Biochemist: A glutamate on one helix of our target, the acyl carrier protein from Aequorivita, meets all three CDR loops of the starting nanobody. Numbering runs sequentially along each chain, not by an antibody scheme.

The target is: MEKEEIFKLIMSISTEVLPELEGKDIPITDSLKDWGANSIDRAEIVLMTLESLSLNIPMVEVTTTRTIEELVDILHARL

The starting binder is: EVQLVESGGGLVQAGGSLRLFCAASGFTLSDYHTAWLRQAPGKRREWVALISTRGLTFYADSVKDRFTISRDNAKNTVSLQMNSLKPEDTAIYFCARREGGRRTLWGQGTQVTVSS

Modelled complex:
Amino acid sequence: MEKEEIFKLIMSISTEVLPELEGKDIPITDSLKDWGANSIDRAEIVLMTLESLSLNIPMVEVTTTRTIEELVDILHARL
Amino acid sequence: EVQLVESGGGLVQAGGSLRLFCAASGFTLSDYHTAWLRQAPGKRREWVALISTRGLTFYADSVKDRFTISRDNAKNTVSLQMNSLKPEDTAIYFCARREGGRRTLWGQGTQVTVSS
């Protein structure tokens, strides 16, 4: 699964959790925190993404990421 | 009818433990993310713990290593074990079903009071 596909998945899930993101062009280098995701929103987005990819990654590895790109890179390495 | 009902709250001394329960009716808890949140007097509601459909858990920094969220699928309940309680943990605790899109089903809440 390519990094671009993982990014699109994360953005689809993020829009499901935060409908106000629909139609926004969020750079992969930004953080969801800067776009209005509070800590429970971000936790939920990560959990939904891991479940969609059927991944079991220690939460400490994914909770230390700041940008969407960092999250994409970790997920890509584990696929 | 879809409901969440919290129980197990009460008065406890600092350093003590309580276990809260959230019973769901009208739906299956394991189909949704479930969260515990709390609201102290004069403060905004803050999240405490989250459990996913697959059983992955997240905790707010303020309760990490002291609180444990778990789910009993056979009983259709989620529980919150609270250890090493502090007066600042005093709040109304709510169970919430998360559905994405910020749609949330709330319970009525259960009071936890921690005395020094």
């Amino acid at each position: 699964m390519e990094k671009e596909e993982i990014f699109k998945l994360i953005m689809s899930i993020s829009t499901e959790v935060l409908p106000e993101l629909e139609g926004k062009d969020i750079p992969i280098t930004d953080s969801l925190k800067d776009w209005g995701a509070n800590s429970i929103d971000r936790a939920e987005i990560v959990l939904m993404t891991l479940e969609s990819l059927s991944l079991n990654i220690p939460m400490v590895e994914v909770t230390t990421t700041r940008t969407i790109e960092e999250l994409v890179d970790i997920l890509h390495a584990r696929l | 009818e879809v409901q969440l009902v919290e129980s197990g709250g009460g008065l406890v001394q600092a350093g003590g433990s309580l276990r809260l329960f959230c019973a769901a009716s009208g739906f299956t808890l394991s189909d949704y993310h479930t969260a515990w949140l709390r609201q102290a007097p004069g403060k905004r509601r803050e999240w405490v713990a989250l459990i996913s459909t697959r059983g992955l858990t997240f905790y707010a920094d303020s309760v990490k290593d002291r609180f444990t969220i778990s789910r009993d699928n056979a009983k259709n309940t989620v529980s919150l074990q609270m250890n090493s309680l502090k007066p600042e943990d005093t709040a109304i605790y709510f169970c919430a079903r998360r559905e994405g899109g910020r749609r949330t089903l709330w319970g009525q809440g259960t009071q936890v009071t921690v005395s020094s």

What surrounds that glutamate?

Structural biologist: That is target E44, on a face mixing acidic D41 and E51 with nonpolar I40, A43 and L47. Every structure here is predicted, and every verdict on binding is computed from those structures rather than measured.

Biochemist: In the first round, does G100H reduce the binder's affinity for the target?

Structural biologist: No, predicted affinity seems steady. The CDR3 glycine only grazes target E16, V17 and E44, while histidine rests against E16 and hydrogen-bonds to its backbone. Other contacts shift, with binder W47 losing its hydrogen bond to target S39, so gains and losses may cancel. We keep the starting design.

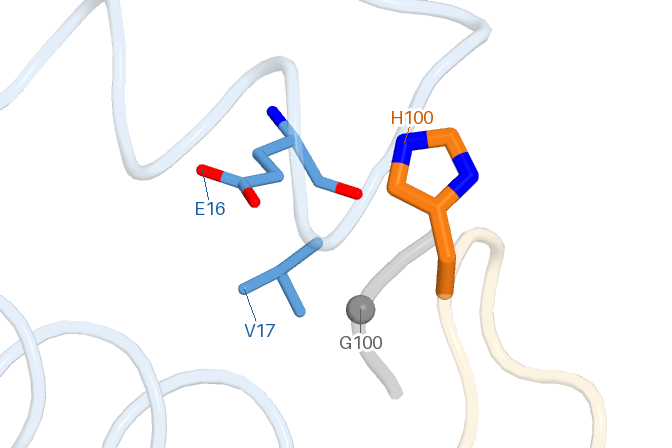
G100H near target E16 and V17, with the old side chain gray, the new one orange and target residues blue. These views use one predicted model apiece and draw its polar contacts as dashes; the discussion ignores those that don't recur across predictions.

Biochemist: Does R98K cost us anything in binding?

Structural biologist: Yes, some predicted binding is lost. In CDR3, R98 forms salt bridges with target D41 and E44. Lysine keeps the charge but yields no reliable bound structure, suggesting that arginine's reach and broad guanidinium group matter.

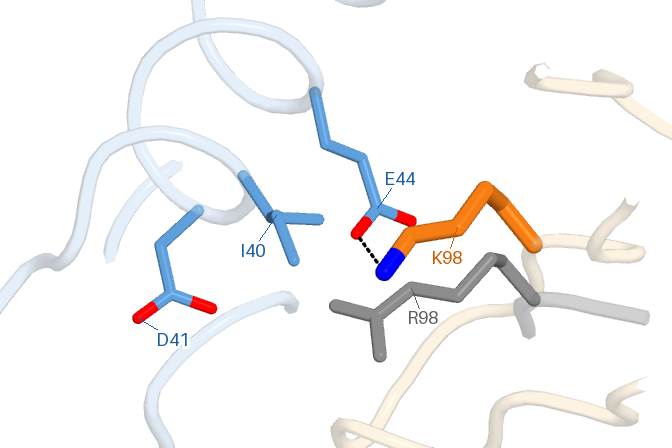
R98K with target I40, D41 and E44.

Biochemist: Tell me whether T57L affects how the binder binds.

Structural biologist: It seems to: modelled binding weakens. This CDR2 threonine only brushes target M59, and the leucine variant cannot be placed confidently. The contacts don't explain the decline.

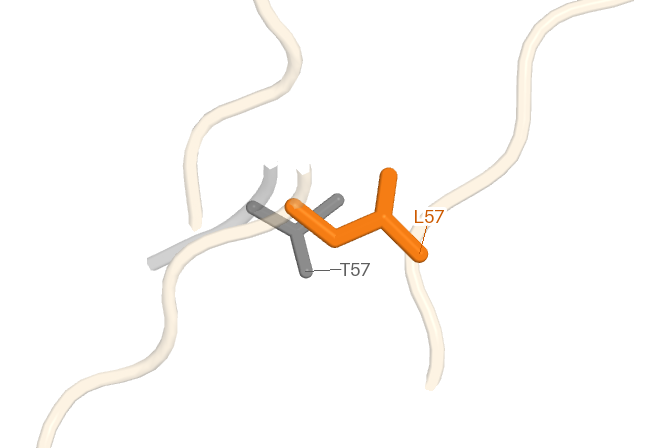
T57L, with no target residue close enough to be drawn.

Biochemist: Does binding survive R98S intact?

Structural biologist: No, it is predicted to weaken. The binding geometry is uncertain, but a short, neutral serine presumably cannot replace arginine's salt bridges to target D41 and E44.

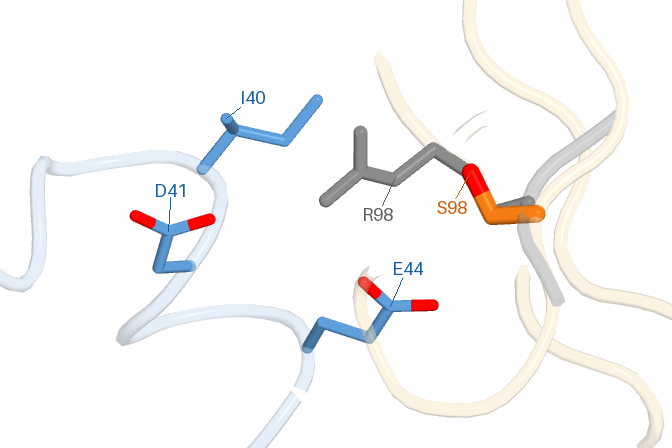
R98S laid onto the earlier design's pose, with target I40, D41 and E44.

Biochemist: Suppose R98Y were introduced. What would happen to binding?

Structural biologist: It would be expected to weaken. No dependable pose emerges. Tyrosine offers bulk and a hydroxyl, but probably misses the positive charge that complements the target's acids.

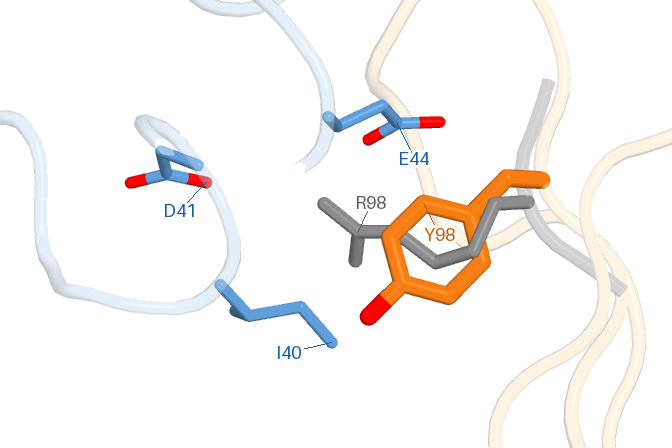
R98Y overlaid on the earlier design's pose, beside target I40, D41 and E44.

Biochemist: Does Y59W reduce affinity?

Structural biologist: No, predicted affinity increases. The CDR2 tyrosine has no consistent target contact, whereas tryptophan lies against target M59. The larger ring plausibly reaches nonpolar surface that tyrosine misses. Although binder W47 loses its hydrogen bond to target S39, this becomes the best design so far.

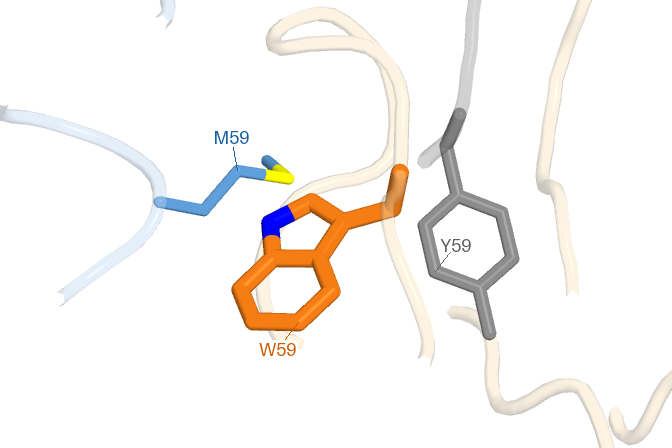
Y59W with target M59.

Biochemist: On that background, does R98F cost us anything?

Structural biologist: Yes, computed binding falls. Phenylalanine preserves arginine's packing against target I40 and E44 but gives up the salt bridges to D41 and E44. Among other shifts, binder H33 loses its hydrogen bond to target E44. Packing alone appears insufficient here.

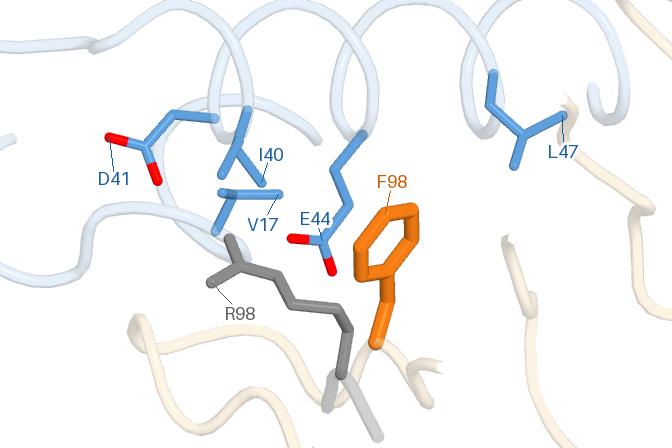
R98F among target V17, I40, D41, E44 and L47.

Biochemist: Tell me whether S52H in the binder affects binding.

Structural biologist: It seems to: predicted binding weakens sharply. This CDR2 serine sits against target L47 and hydrogen-bonds to target E51. Histidine gives no trustworthy complex, perhaps because its ring cannot fit so close to the helix.

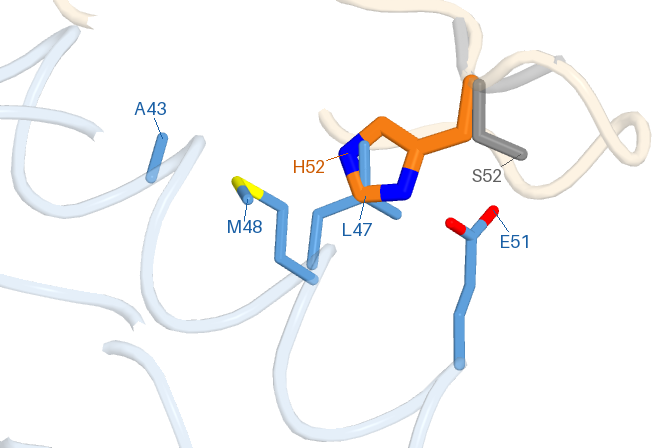
S52H laid onto the earlier design's pose, with target A43, L47, M48 and E51.

Biochemist: Does binding survive G101N intact?

Structural biologist: No, it weakens in the prediction. In the best design so far, this CDR3 glycine makes a backbone-to-backbone hydrogen bond with target E16. The asparagine variant has no reliable placement; a side chain may hinder the loop's shape or close approach.

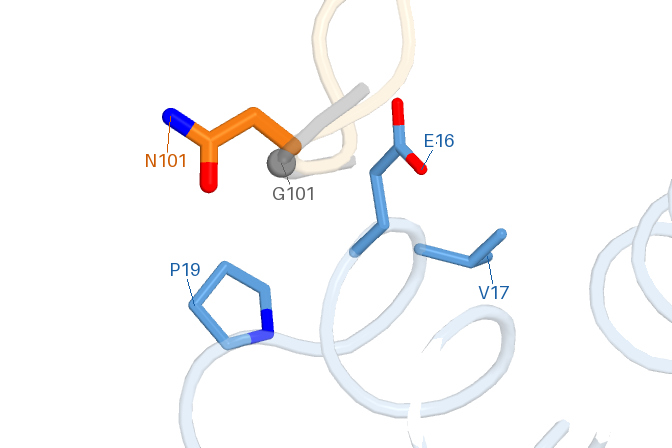
G101N near target E16, V17 and P19.

Biochemist: Suppose the binder carried S52K. What would happen?

Structural biologist: Binding is predicted to weaken greatly. Lysine could in principle pair with target E51, serine's hydrogen-bond partner, but no convincing arrangement appears. Lack of room may outweigh the favorable charge.

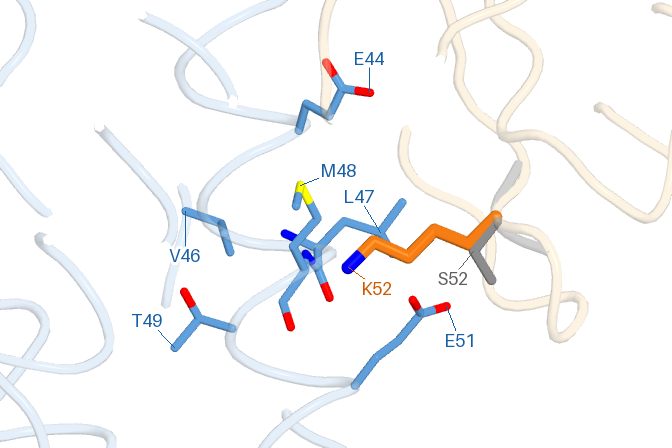
S52K overlaid on the earlier design's pose, near target E44, L47, M48 and E51.

Biochemist: Does S52R reduce the binder's affinity?

Structural biologist: Yes, computed affinity drops steeply, again without a settled pose. Like histidine and lysine, arginine is much larger than serine, which strengthens the suspicion of crowding beside target L47 and E51.

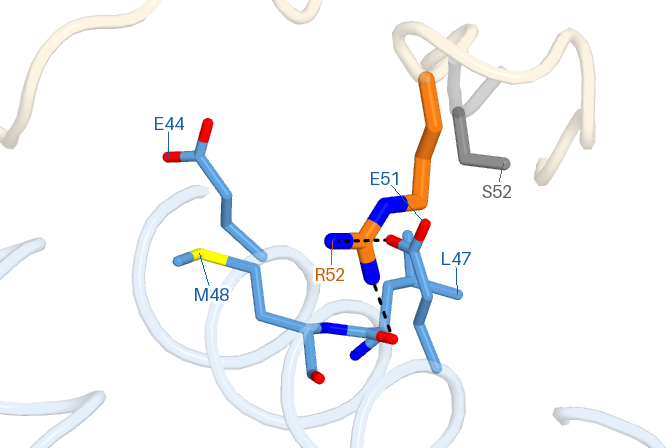
S52R with target E44, L47, M48 and E51.

Biochemist: Does L50K in the binder cost us anything?

Structural biologist: Yes, a great deal of predicted binding. This CDR2 leucine nestles against target A43, E44 and L47. The lysine variant's placement is unresolved, but burying a charge on that largely nonpolar patch is probably costly, even with a glutamate nearby.

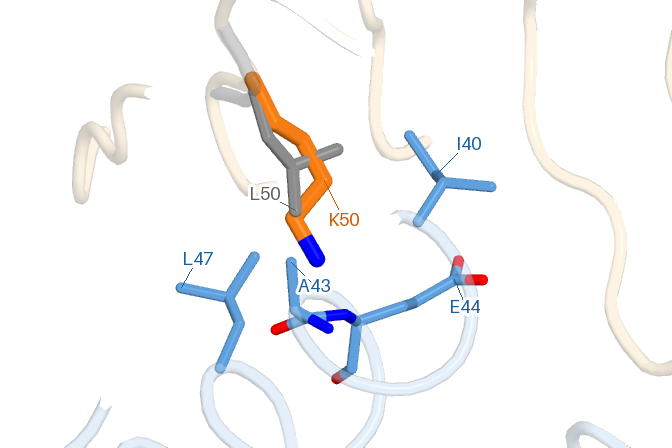
L50K laid onto the earlier design's pose, with target I40, A43, E44 and L47.

Biochemist: Tell me whether S52G affects how the binder binds.

Structural biologist: It seems to: modelled binding improves greatly. Glycine gives up serine's hydrogen bond and hardly contacts target L47 or E51. However, the backbones of binder T53 and R54 now hydrogen-bond to E51, and binder W47 regains its bond to target S39. Removing the side chain may let the loop settle around the glutamate. S52G joins Y59W in the best design so far.

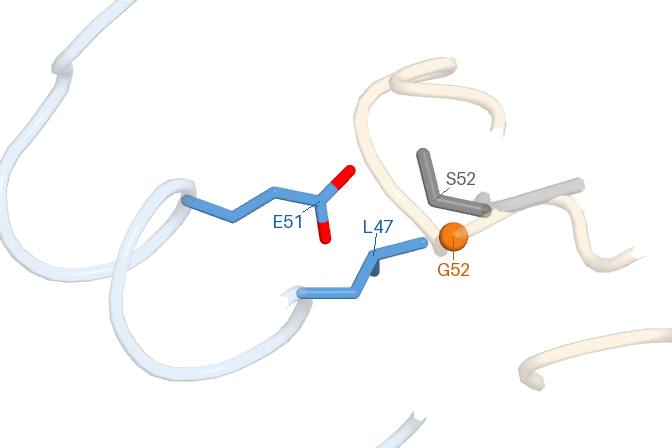
S52G beside target L47 and E51.

Biochemist: Does binding survive R98W intact?

Structural biologist: No, it is predicted to weaken severely. Arginine lies against target I40 and E44 while pairing with D41 and E44; tryptophan yields no credible complex. A bulky, neutral ring seems poorly matched to those carboxylates.

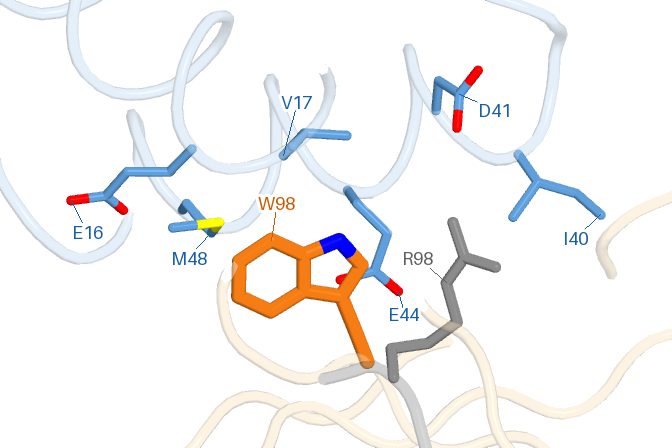
R98W among target E16, V17, I40, D41, E44 and M48.

Biochemist: Suppose G52P were introduced. What would happen to binding?

Structural biologist: It would be expected to fall sharply, and the pose is uncertain. Glycine only skims target L47 and E51, so there is little direct contact to lose. Proline's ring may crowd the site or prevent the backbone shape that presents CDR2 to E51.

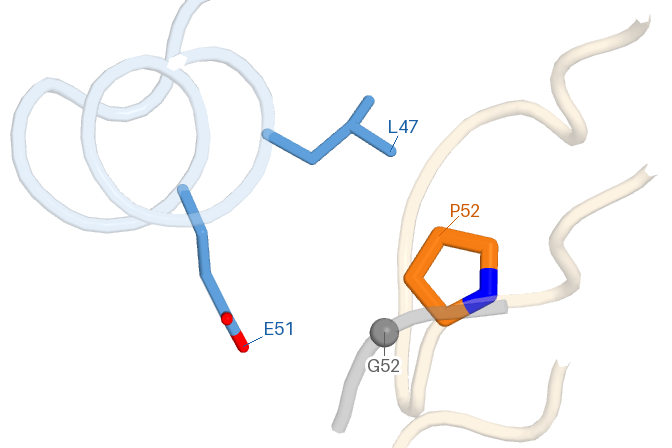
G52P beside target L47 and E51.

Biochemist: Does R102F reduce affinity?

Structural biologist: Yes, predicted affinity decreases. This CDR3 arginine forms salt bridges with target E20 and D41, touches L18, and hydrogen-bonds to the backbones of V17 and G36. Phenylalanine simply leans on target P19, and binder G101 loses its backbone bond to target E16. That nonpolar contact apparently cannot repay the lost polar network.

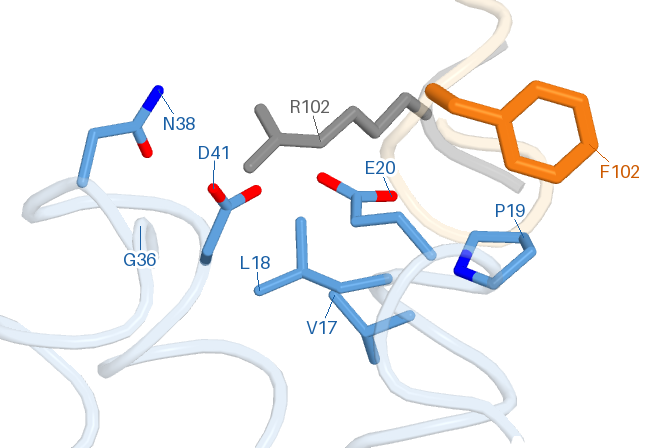
R102F with target V17, L18, P19, E20, G36 and D41.

Biochemist: Does H33N cost us anything in binding?

Structural biologist: No, it brings a large predicted gain. In CDR1, asparagine keeps histidine's hydrogen bond and packing with target E44 but drops the contact with target M48. CDR3 also loses contacts with target E16, V17 and L18. A smaller amide might fit better beside E44, though the contacts don't account for the gain. The substitution is carried forward.

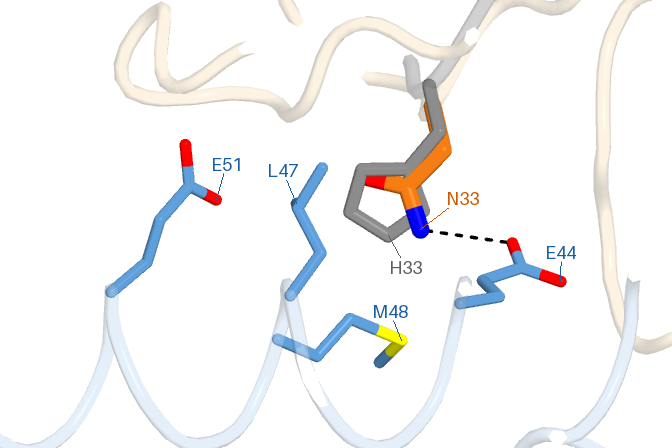
H33N with target E44, L47, M48 and E51.

Biochemist: Tell me whether L50A in the binder affects binding.

Structural biologist: It seems to: computed binding becomes much weaker. Leucine covers target A43, E44 and L47, whereas alanine scarcely reaches L47. Binder F58 also loses contact with target L47 and L50 while picking up V62. CDR3 regains backbone bonds to target E16 and V17, but these apparently cannot offset the missing central packing.

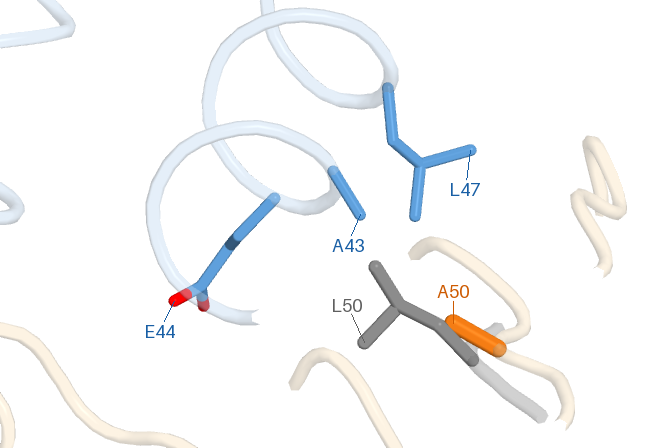
L50A facing target A43, E44 and L47.

Biochemist: Does binding survive F58H intact?

Structural biologist: No, predicted binding weakens. This CDR2 phenylalanine spreads across target A43, V46, L47, L50, M59 and T63. Histidine retains only M59, and binder W47 loses its hydrogen bond to target S39. The smaller, more polar ring probably suits this hydrophobic surface less well.

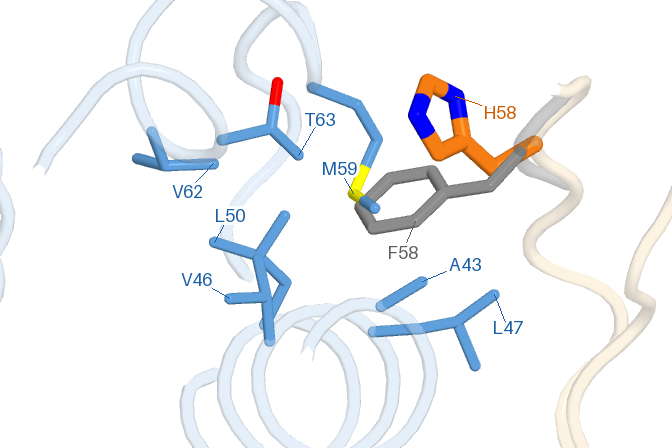
F58H among target A43, V46, L47, L50, M59, V62 and T63.

Biochemist: Which design comes out best overall?

Structural biologist: The one carrying H33N+S52G+Y59W. It is predicted to bind far better than the start, with a confidently modelled interface.

Its sequence is: EVQLVESGGGLVQAGGSLRLFCAASGFTLSDYNTAWLRQAPGKRREWVALIGTRGLTFWADSVKDRFTISRDNAKNTVSLQMNSLKPEDTAIYFCARREGGRRTLWGQGTQVTVSS

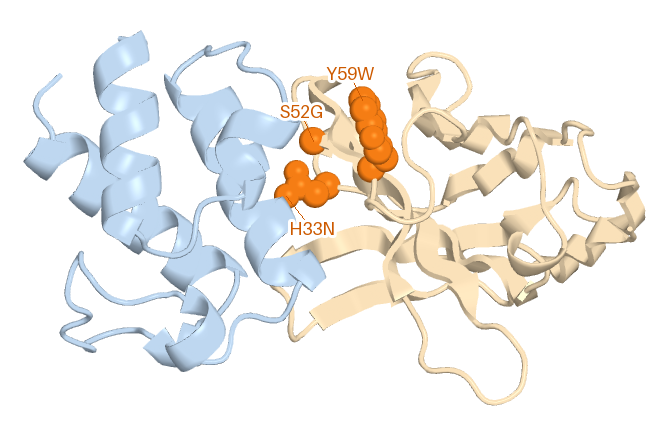
The whole final complex, with the target pale blue, the binder pale orange and the H33N+S52G+Y59W positions as orange spheres.

Biochemist: So what does this target want from a binder?

Structural biologist: The predictions favor a hydrophobic center with well-fitted polar partners around it. Binder L50 and F58 cover the surface around target A43 and L47, and binder W59 extends that cover onto target M59. Framework L37 and W47 lie against target I40, though no round tests them.

For the target's acids, the predictions favor arginine at binder 98, facing D41 and E44, and at binder 102, facing E20 and D41. Asparagine is preferred to histidine at binder 33, beside target E44. Glycine is favored at binder 52, probably because it helps the backbone of binder residues 53 to 56 hydrogen-bond to target E51.

On the binder, they argue against bulk or proline at 52, lysine or alanine at 50, histidine at 58, leucine at 57 and asparagine at 101. They also disfavor trading either of those arginines for an aromatic ring, and at 98 even lysine, with the same charge, falls short.